Biochemist: The target is the ATP-dependent Clp protease proteolytic subunit from Eubacteriales, with this sequence: MALVPVVVEQTGRGERSYDIFSRLLKDRIIFLGDQVNDATAGLIVAQLLFLEAEDPDKDIHLYINSPGGSITSGMAIYDTMQYIKPDVSTICIGMAASMGAFCWQQEQKEKD
The binder is an antibody Fv, numbered sequentially along each chain, and its starting VH and VL are: VH: QVQLKQSGPGLVAPSQSLSITCTVSGFPGGYYIVSWVRQPPGKGLEWLGVILVRGGTDYNSALKSRLTISKDNSKSQVFLKMNSLQSEDTARYYCASLGDNINALLYWGQGTSVTVSA VL: DVLMTQSPLSLPVSLGDQASISCRSSQSLLFSNGINFLEWYLQKPGQSPKLLIYKASNRLSGVPNRFSGSGSGTDFTLKISRVEAEDLGVYYCFQNYQLPYTFGGGTKLEIK

The predicted pose of the binder on its target:
């Protein structure tokens, strides 16, 4: 696993540091950059639920660069995207080979 | 246990349509991704296309205009339809699916032999 | 489309020999996380193809350890350390990196 960059942000109350993924989460950006399994899917689901609780009316952006994995775990992510109120847009970066289903699971808005 | 069972007799008629059904069972949650593969007599394997969990499809570039893959999730069935059959379409046709955790063609149907007379 | 070229087309062996089968792709099958999307299948006479190796080198559970896959990028090799009668048949490489997915032309392993 590569080192996770730390970023520093000036706030109204001073300087705050984040790992890069936590900082992007604050902007409602979630990355799925690993194989899909129970653990990784659980983390994505938790982030989706957290962002819904933060603001149910703002869009969420899920970036996907995944080599695939468990179909069942992938569907847990998909079902959560359908369940929550915010629209979730999916952006496939890199490949969509063995889990192409994730790249085509972006049309939640029509069902809301 | 995952099983793929194919149905459909050999078709012997030029310019007709091919229809093959693949009935799937044993997948957790009822989620499955199925590819179709054919093999002409004495020749190699040719990937034809795939249907994803929610019904999205993609096809072999050379055959795209003649192929339709569809599914009926309520019956756990996947269908291959090919129009305008020619003698070159004589082959054994397989359905094959990904494993839940192994994203490769792990489970295979028994194959359906199709003969198209000249 | 990604072209998959296998060699040799026919590989006559005696039982107990080592066998080596080559597969070359027209494009790299290497994903950014180090995974190669290359599979090996064996088709015994009168049978459906069977998966042997996925991700270039991972043996499917139940496949004998005399089978090994290696290579990366565009060049891949399947080796059988000691050929047994049950290993005879046609071997295919297959890429599932980029749609449309494609098979190699096959290598027939047969007795001299």
């Amino acid at each position: 696993m590569a080192l996770v960059p730390v970023v520093v942000e000036q706030t109204g109350r001073g300087e705050r540091s984040y790992d890069i993924f936590s900082r992007l989460l604050k902007d409602r950006i979630i990355f799925l950059g690993d194989q899909v399994n129970d653990a990784t899917a659980g983390l994505i689901v938790a982030q989706l639920l957290f962002l819904e609780a933060e603001d149910p009316d703002k869009d969420i952006h899920l970036y996907i660069n995944s080599p695939g994995g468990s179909i069942t775990s992938g569907m847990a992510i998909y079902d959560t995207m359908q369940y929550i109120k915010p629209d979730v847009s999916t952006i496939c970066i890199g490949m969509a080979a063995s889990m192409g289903a994730f790249c085509w699971q972006q049309e939640q808005k029509e069902k809301d | 246990q995952v099983q793929l069972k194919q149905s459909g007799p050999g078709l012997v008629a030029p310019s007709q349509s091919l229809s093959i059904t693949c009935t799937v069972s044993g997948f957790p949650g009822g989620y499955y991704i199925v590819s179709w593969v054919r093999q002409p007599p004495g020749k190699g394997l040719e990937w034809l296309g795939v249907i994803l969990v929610r019904g999205g499809t993609d096809y072999n570039s050379a055959l795209k205009s003649r192929l339709t893959i569809s599914k009926d999730n309520s019956k756990s069935q996947v269908f291959l339809k090919m129009n305008s059959l020619q003698s070159e379409d004589t082959a054994r046709y397989y359905c094959a699916s990904l494993g839940d955790n192994i994203n490769a063609l792990l489970y295979w149907g028994q194959g359906t032999s199709v003969t198209v007379s000249a | 489309d990604v072209l998959m070229t296998q060699s040799p087309l026919s590989l006559p062996v005696s039982l107990g020999d080592q066998a080596s089968i080559s597969c070359r792709s027209s494009q790299s099958l290497l994903f950014s996380n180090g995974i190669n999307f290359l599979e090996w299948y064996l088709q015994k006479p009168g049978q459906s193809p069977k998966l042997l190796i996925y991700k270039a080198s991972n043996r499917l559970s139940g496949v004998p350890n005399r089978f090994s896959g290696s290579g990366s990028g565009t060049d891949f090799t399947l080796k059988i350390s000691r050929v047994e009668a049950e290993d005879l048949g046609v071997y295919y490489c297959f890429q599932n990196y980029q749609l449309p997915y494609t098979f190699g032309g096959g290598t027939k392993l047969e007795i001299k």
Every structure and every verdict on binding here is computed, and no experiment stands behind any of them. The first variant is D58K + L98I, both in VH. What do the old residues touch?

Structural biologist: VH Asp58, in CDR-H2, has no lasting contact with the target. VH Leu98, in CDR-H3, only grazes the target's Ile71 and Ser98. The pair gives a predicted gain and becomes the parent. Lys58 now packs against the target's Trp104 and forms a salt bridge with its Glu107, while Ile98 packs on Ile71 and Met99. A positive side chain plausibly suits the acidic Glu107 better than Asp58 did, but the whole pose shifts, so the credit can't be divided.

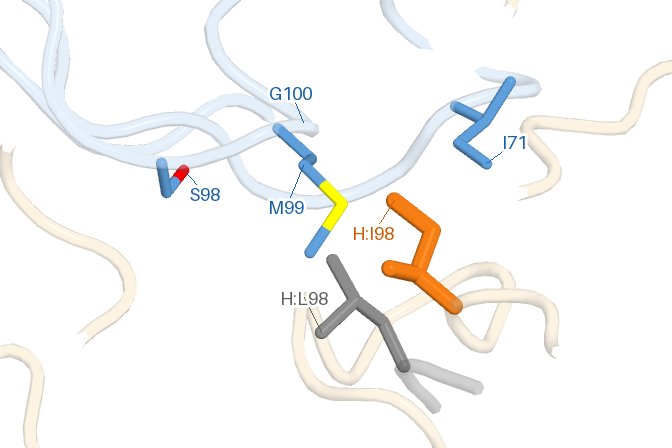
VH L98I near the target's Ile71, Ser98, Met99 and Gly100, with the old side chain in gray, the new one in orange and the target in blue. Here and below, any dashes link polar atoms that lie close in one sampled model; the text goes by what most predictions agree on, which may be fewer bonds.

Biochemist: Next is R54S + G56D, both in CDR-H2 of VH. In the parent, Arg54 packs on the target's Met75, Tyr78 and Gln108 and hydrogen-bonds to the last two. Gly56 touches nothing steadily.

Structural biologist: The calculation disfavors this variant, so the parent stays. Neither Ser54 nor Asp56 makes a steady contact. Serine is probably too short to replace what arginine reaches, though Asp56 may share the blame.

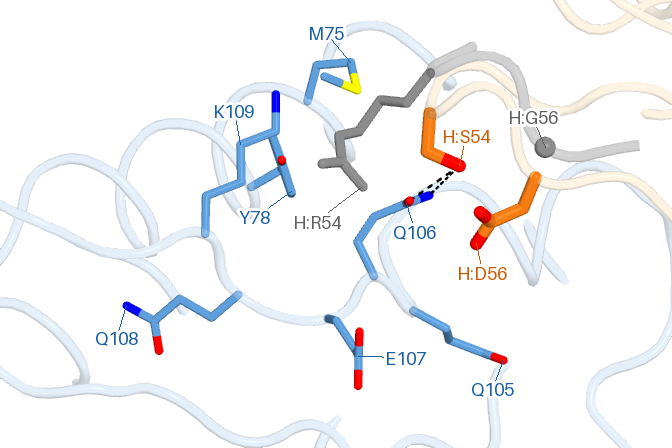
VH R54S and G56D, drawn with target residues Met75, Tyr78, Gln105, Gln106, Glu107, Gln108 and Lys109.

Biochemist: What about L52F + G56N, in the same VH loop? Leu52 packs on the target's Trp104, and Gly56 is still idle.

Structural biologist: Predicted binding is improved, and this variant is the new parent. Phe52 covers both Met99 and Trp104 of the target. Asn56 hydrogen-bonds to Glu107 and to the backbone of Trp104, and packs on Lys109. VH Arg54 also gains a hydrogen bond to the backbone of Glu107, and VL Tyr101 gains one to the backbone of Ser98. A larger aromatic beside Trp104 and a polar group beside Glu107 both look fitting, but the two mutations arrive together.

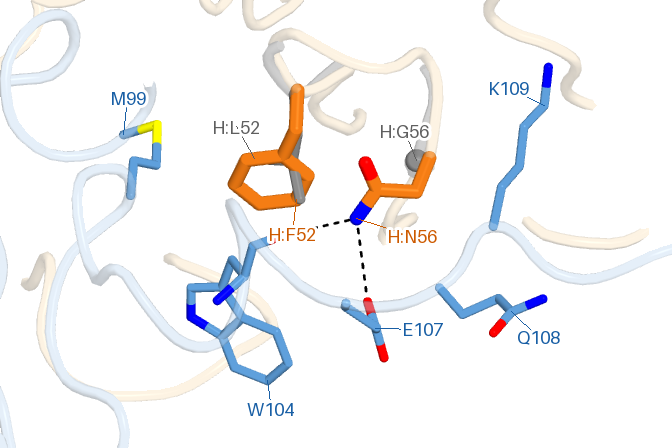
VH L52F and G56N beside the target's Met99, Trp104, Glu107, Gln108 and Lys109.

Biochemist: Then F52L in VH comes with Y101W in CDR-L3 of VL. Phe52 has the contacts you just gave. VL Tyr101 packs on the target's Met99 and hydrogen-bonds to the backbone of Ser98 and Met99.

Structural biologist: This is a large predicted loss, and the parent is kept. The pose moves, Leu52 ends up on the target's Ala101, and VL Trp101 packs on Ser98 without the hydrogen bonds. VH Arg54 and Asn56 also lose their bonds to Glu107. Leucine offers less surface than phenylalanine and no aromatic ring, which may matter near Trp104, but the tryptophan could be just as responsible.

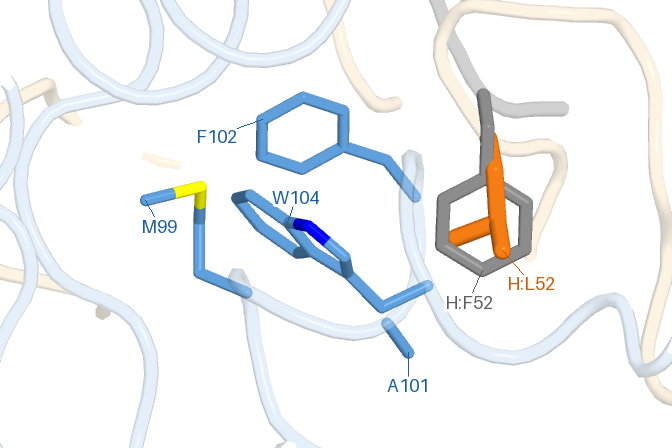
VH F52L, shown with target residues Met99, Ala101, Phe102 and Trp104.

Biochemist: The next variant joins D100N in CDR-H3 of VH with N33K in CDR-L1 of VL. Asp100 hydrogen-bonds to the target's Ser70 and Thr72 and to the backbone of Ile71 and Thr72, and its own backbone pairs with that of Ile71. VL Asn33 just brushes Gln35 and Pro67.

Structural biologist: The change is predicted to be helpful, and the parent is updated. Asn100 keeps the backbone pairing with Ile71 and the hydrogen bonds to Thr72, and packs on Thr72, but the bond to Ser70 is gone. VL Lys33 lies loosely near the target's Gly33 and Asp34. The contacts don't really explain the gain; a positive charge near Asp34 might contribute.

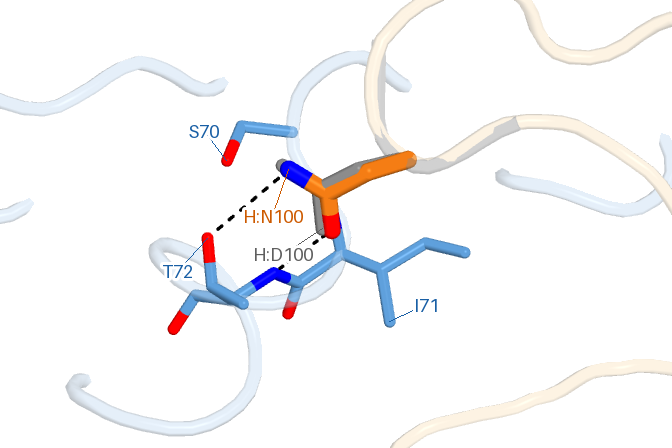
VH D100N with the target's Ser70, Ile71 and Thr72.

Biochemist: Now K58E + L105V, both in VH. Lys58 has its salt bridge to the target's Glu107 and its packing on Trp104. Leu105, in CDR-H3, packs on Met99.

Structural biologist: The calculation strongly disfavors it, and the parent stands. The model can't settle on a reliable pose, so there are no new contacts to read. Glu58 would put a negative charge near the negative Glu107, a likely problem, though the smaller Val105 may add to it.

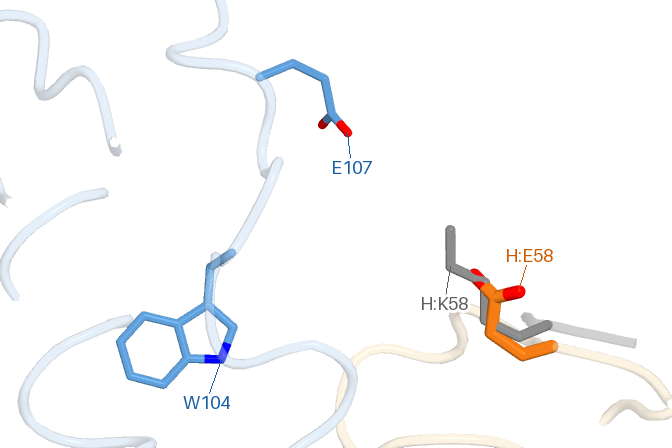
VH K58E with target residues Trp104 and Glu107.

Biochemist: How does I98L + N101G in CDR-H3 of VH do? Ile98 packs on the target's Ile71 and Met99, and Asn101 scarcely meets Gly69 and Ser70.

Structural biologist: Predicted binding is reduced, and the parent is unchanged. Leu98 holds Met99 but lets go of Ile71, and Gly101 is as loosely placed as Asn101 was. VH Asn103 trades its hydrogen bond to the backbone of Gly69 for bonds to the backbones of Pro67 and Gly100. Leucine's different shape may fit less well between Ile71 and Met99, but glycine's flexibility can't be excluded.

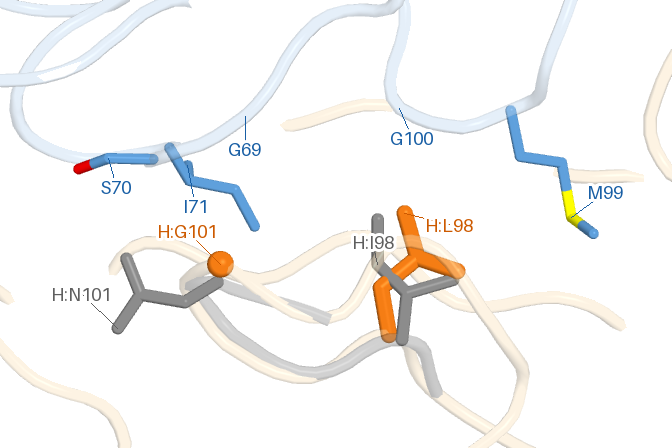
VH I98L and N101G near the target's Gly69, Ser70, Ile71, Met99 and Gly100.

Biochemist: F52L returns in VH, this time with F31Q in CDR-L1 of VL. VL Phe31 packs on the target's Asn65, Pro67 and Ala97.

Structural biologist: Another large predicted loss, so the parent remains. No dependable pose emerges. Glutamine is polar and probably a poor substitute for an aromatic ring against Pro67 and Ala97, while Leu52 again accompanies a steep drop without being tested alone.

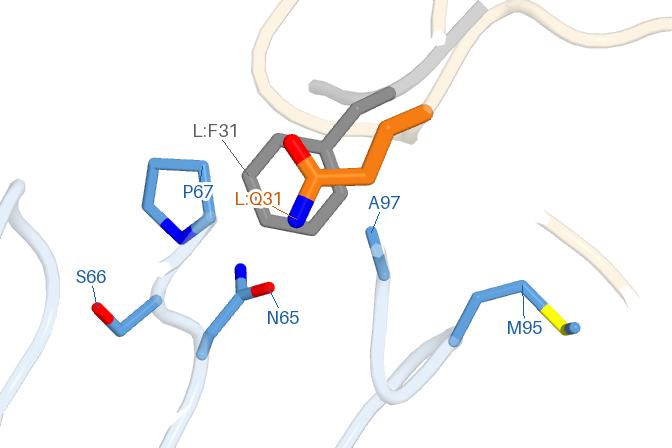
VL F31Q, laid onto the earlier design's pose, with target residues Asn65, Ser66, Pro67, Met95 and Ala97.

Biochemist: P28H + N100Q is next, both in VH. Pro28, in CDR-H1, lightly touches the target's Thr72, where Asn100 has its hydrogen bonds.

Structural biologist: It is predicted to be harmful, and the parent holds. His28 has no steady contact. Gln100 keeps the backbone pairing with Ile71 and packs on that residue, but every hydrogen bond to Thr72 disappears. Glutamine carries the same amide on a longer side chain, so length seems to matter here, with some doubt because of His28.

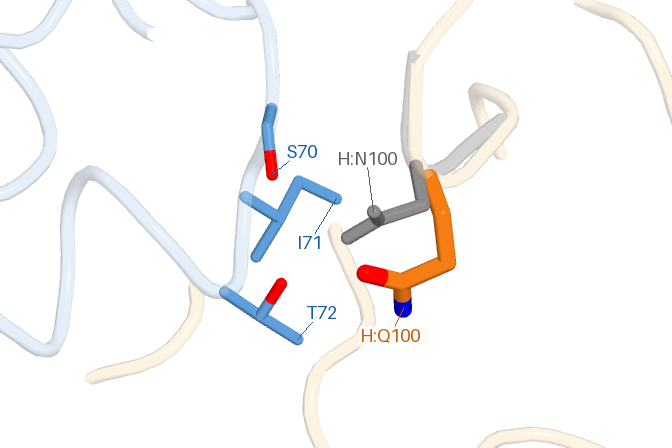
VH N100Q beside the target's Ser70, Ile71 and Thr72.

Biochemist: Y31W + R54G, again in VH? Tyr31, in CDR-H1, packs on the target's Thr72 and Met75. Arg54 packs on and hydrogen-bonds to Tyr78, bonds to the backbone of Glu107, and uses its own backbone to bond to Lys109.

Structural biologist: Predicted binding is sharply reduced, and the parent is retained. Trp31 keeps only Met75, and Gly54 has no steady contact at all. VH Asn56 also loses its bond to Glu107. Glycine has no side chain to do arginine's work, which probably accounts for part of the drop.

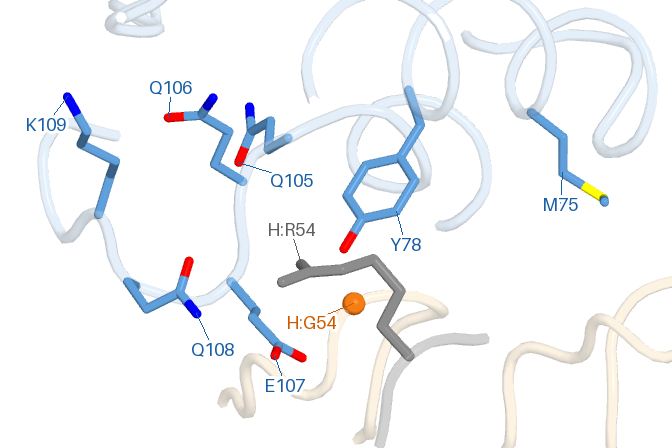
VH R54G, with target residues Met75, Tyr78, Gln105, Gln106, Glu107, Gln108 and Lys109.

Biochemist: Consider G99F + L105V in CDR-H3 of VH. Gly99 barely reaches the target's Ile71, and Leu105 packs on Met99.

Structural biologist: The calculation rejects this one heavily, leaving the parent in place. Again there is no trustworthy pose. A bulky ring may simply not fit where glycine sits, but Val105 is present too, as it was alongside K58E.

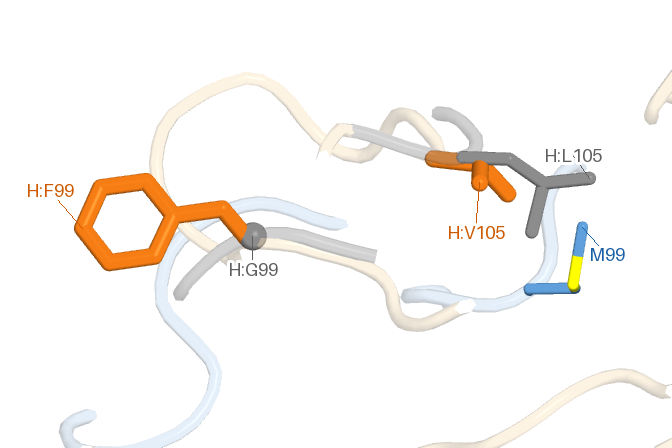
VH G99F and L105V, laid onto the earlier design's pose, with the target's Met99.

Biochemist: And Y31V + N103Y in VH? Tyr31 has the same contacts as before. Asn103, in CDR-H3, hydrogen-bonds to the backbone of the target's Gly69 and packs on Gly100.

Structural biologist: A large predicted loss; the parent stays. The pose is too uncertain to interpret. Valine lacks tyrosine's ring and tyrosine is much bulkier than asparagine, so either swap could be at fault.

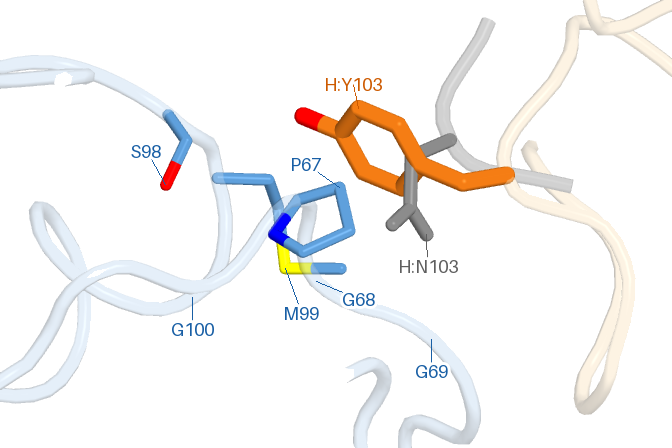
VH N103Y near target residues Pro67, Gly68, Gly69, Ser98, Met99 and Gly100.

Biochemist: F52Y + K58A changes two CDR-H2 residues of VH that both pack on the target's Trp104. Phe52 also covers Met99, and Lys58 pairs with Glu107.

Structural biologist: The calculation disfavors it, and the parent is not replaced. Tyr52 packs on Gln105 instead, and Ala58 touches nothing steadily. The bonds from VH Arg54 and Asn56 to Glu107 go as well. Alanine has no charge to offer Glu107, a plausible part of the loss, but Tyr52 has also left its predecessor's place.

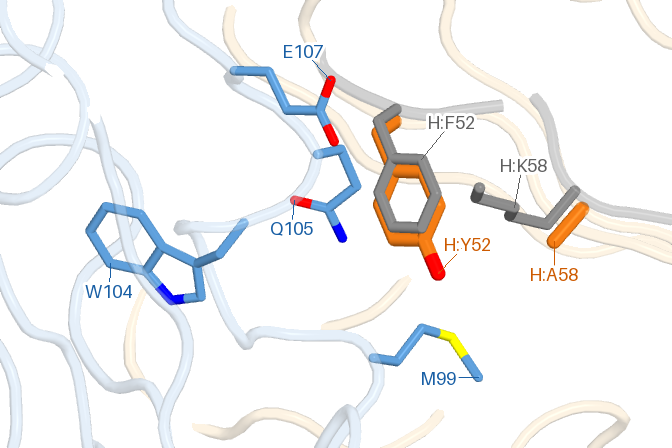
VH F52Y and K58A with the target's Met99, Trp104, Gln105 and Glu107.

Biochemist: Next, R54T in VH is paired with L99S in CDR-L3 of VL. Arg54 has the contacts listed earlier, and VL Leu99 packs on the target's Trp104.

Structural biologist: Predicted binding falls, so the parent is kept. Thr54 still packs on Tyr78 but makes none of arginine's hydrogen bonds, and VL Ser99 loses Trp104. The bonds from VH Asn56 and the salt bridge from Lys58 vanish too. Small polar side chains probably can't replace a long charged one and a greasy one, and the two effects can't be separated.

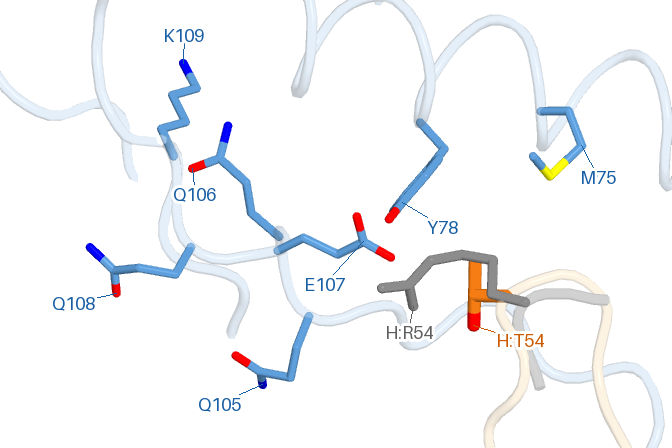
VH R54T, drawn with target residues Met75, Tyr78, Gln105, Gln106, Glu107, Gln108 and Lys109.

Biochemist: Then R54H in VH with F37L in CDR-L1 of VL. VL Phe37 packs on the target's Pro67, Ala97 and Ser98.

Structural biologist: It is predicted to be very harmful, and the parent survives. His54 packs on Met75 and Tyr78 without hydrogen bonds. VL Leu37 keeps Pro67 and picks up Met95, but leaves Ala97 and Ser98. Nearby, VH Phe52 loses Met99 and Lys58 loses Trp104. Histidine is shorter than arginine, which may explain the missing bonds; the leucine's share is unknown.

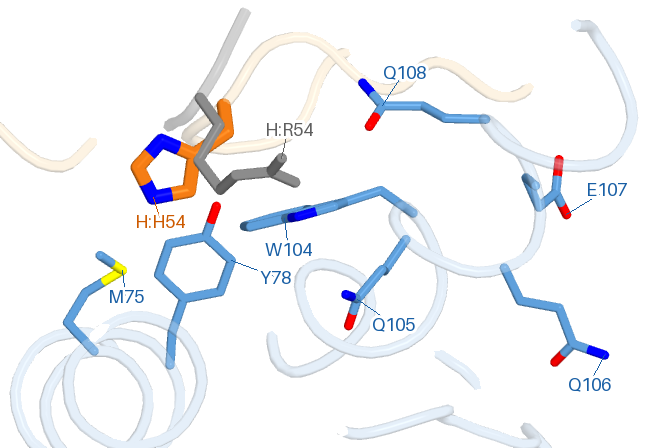
VH R54H with the target's Met75, Tyr78, Trp104, Gln105, Gln106, Glu107 and Gln108.

Biochemist: So which design is the overall best?

Structural biologist: The one that took on D100N + N33K. Relative to the start it carries L52F, G56N, D58K, L98I and D100N in VH and N33K in VL, and its predicted gain over the start is large. Its VH and VL are: VH: QVQLKQSGPGLVAPSQSLSITCTVSGFPGGYYIVSWVRQPPGKGLEWLGVIFVRGNTKYNSALKSRLTISKDNSKSQVFLKMNSLQSEDTARYYCASIGNNINALLYWGQGTSVTVSA VL: DVLMTQSPLSLPVSLGDQASISCRSSQSLLFSKGINFLEWYLQKPGQSPKLLIYKASNRLSGVPNRFSGSGSGTDFTLKISRVEAEDLGVYYCFQNYQLPYTFGGGTKLEIK

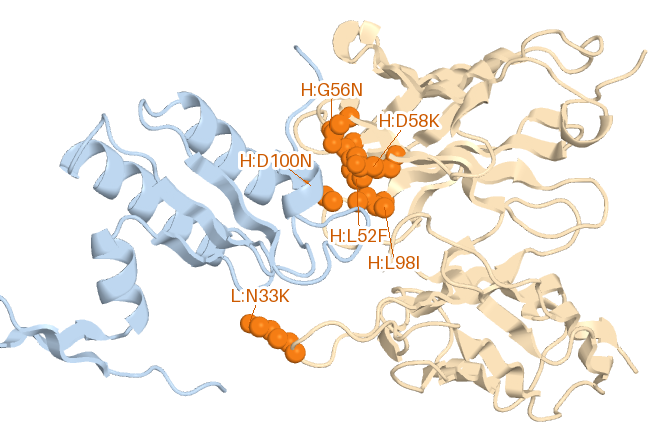
The whole complex, target in pale blue and binder in pale orange, with the side chains that differ from the start as orange spheres.

Biochemist: What does this target want from a binder?

Structural biologist: The predictions favor a VH CDR-H2 that combines aromatic, polar and positive side chains. Phe52 suits Met99 and Trp104 better than leucine or tyrosine appears to. Lys58 answers Glu107, where glutamate and alanine both sit in losing variants. Arg54 looks hard to replace: serine, glycine, threonine and histidine all come with losses. Asn56 adds hydrogen bonds.

In CDR-H3, the predictions favor Ile98 over leucine against Ile71 and Met99, and Asn100 over aspartate or the longer glutamine at Thr72. Leu105 is best left alone, as are Gly99 and Asn103, where bulk is suspect. Tyr31 in CDR-H1 also seems worth keeping.

From VL, the target favors aromatic Phe31 and Phe37 around Pro67 and Ala97, Leu99 on Trp104, and Tyr101 by Met99. Avoid negative charge near Glu107, and short or polar replacements where side chains pack on greasy surface. Every variant changes two positions at once, so each of these preferences is an inference that single mutations would need to test.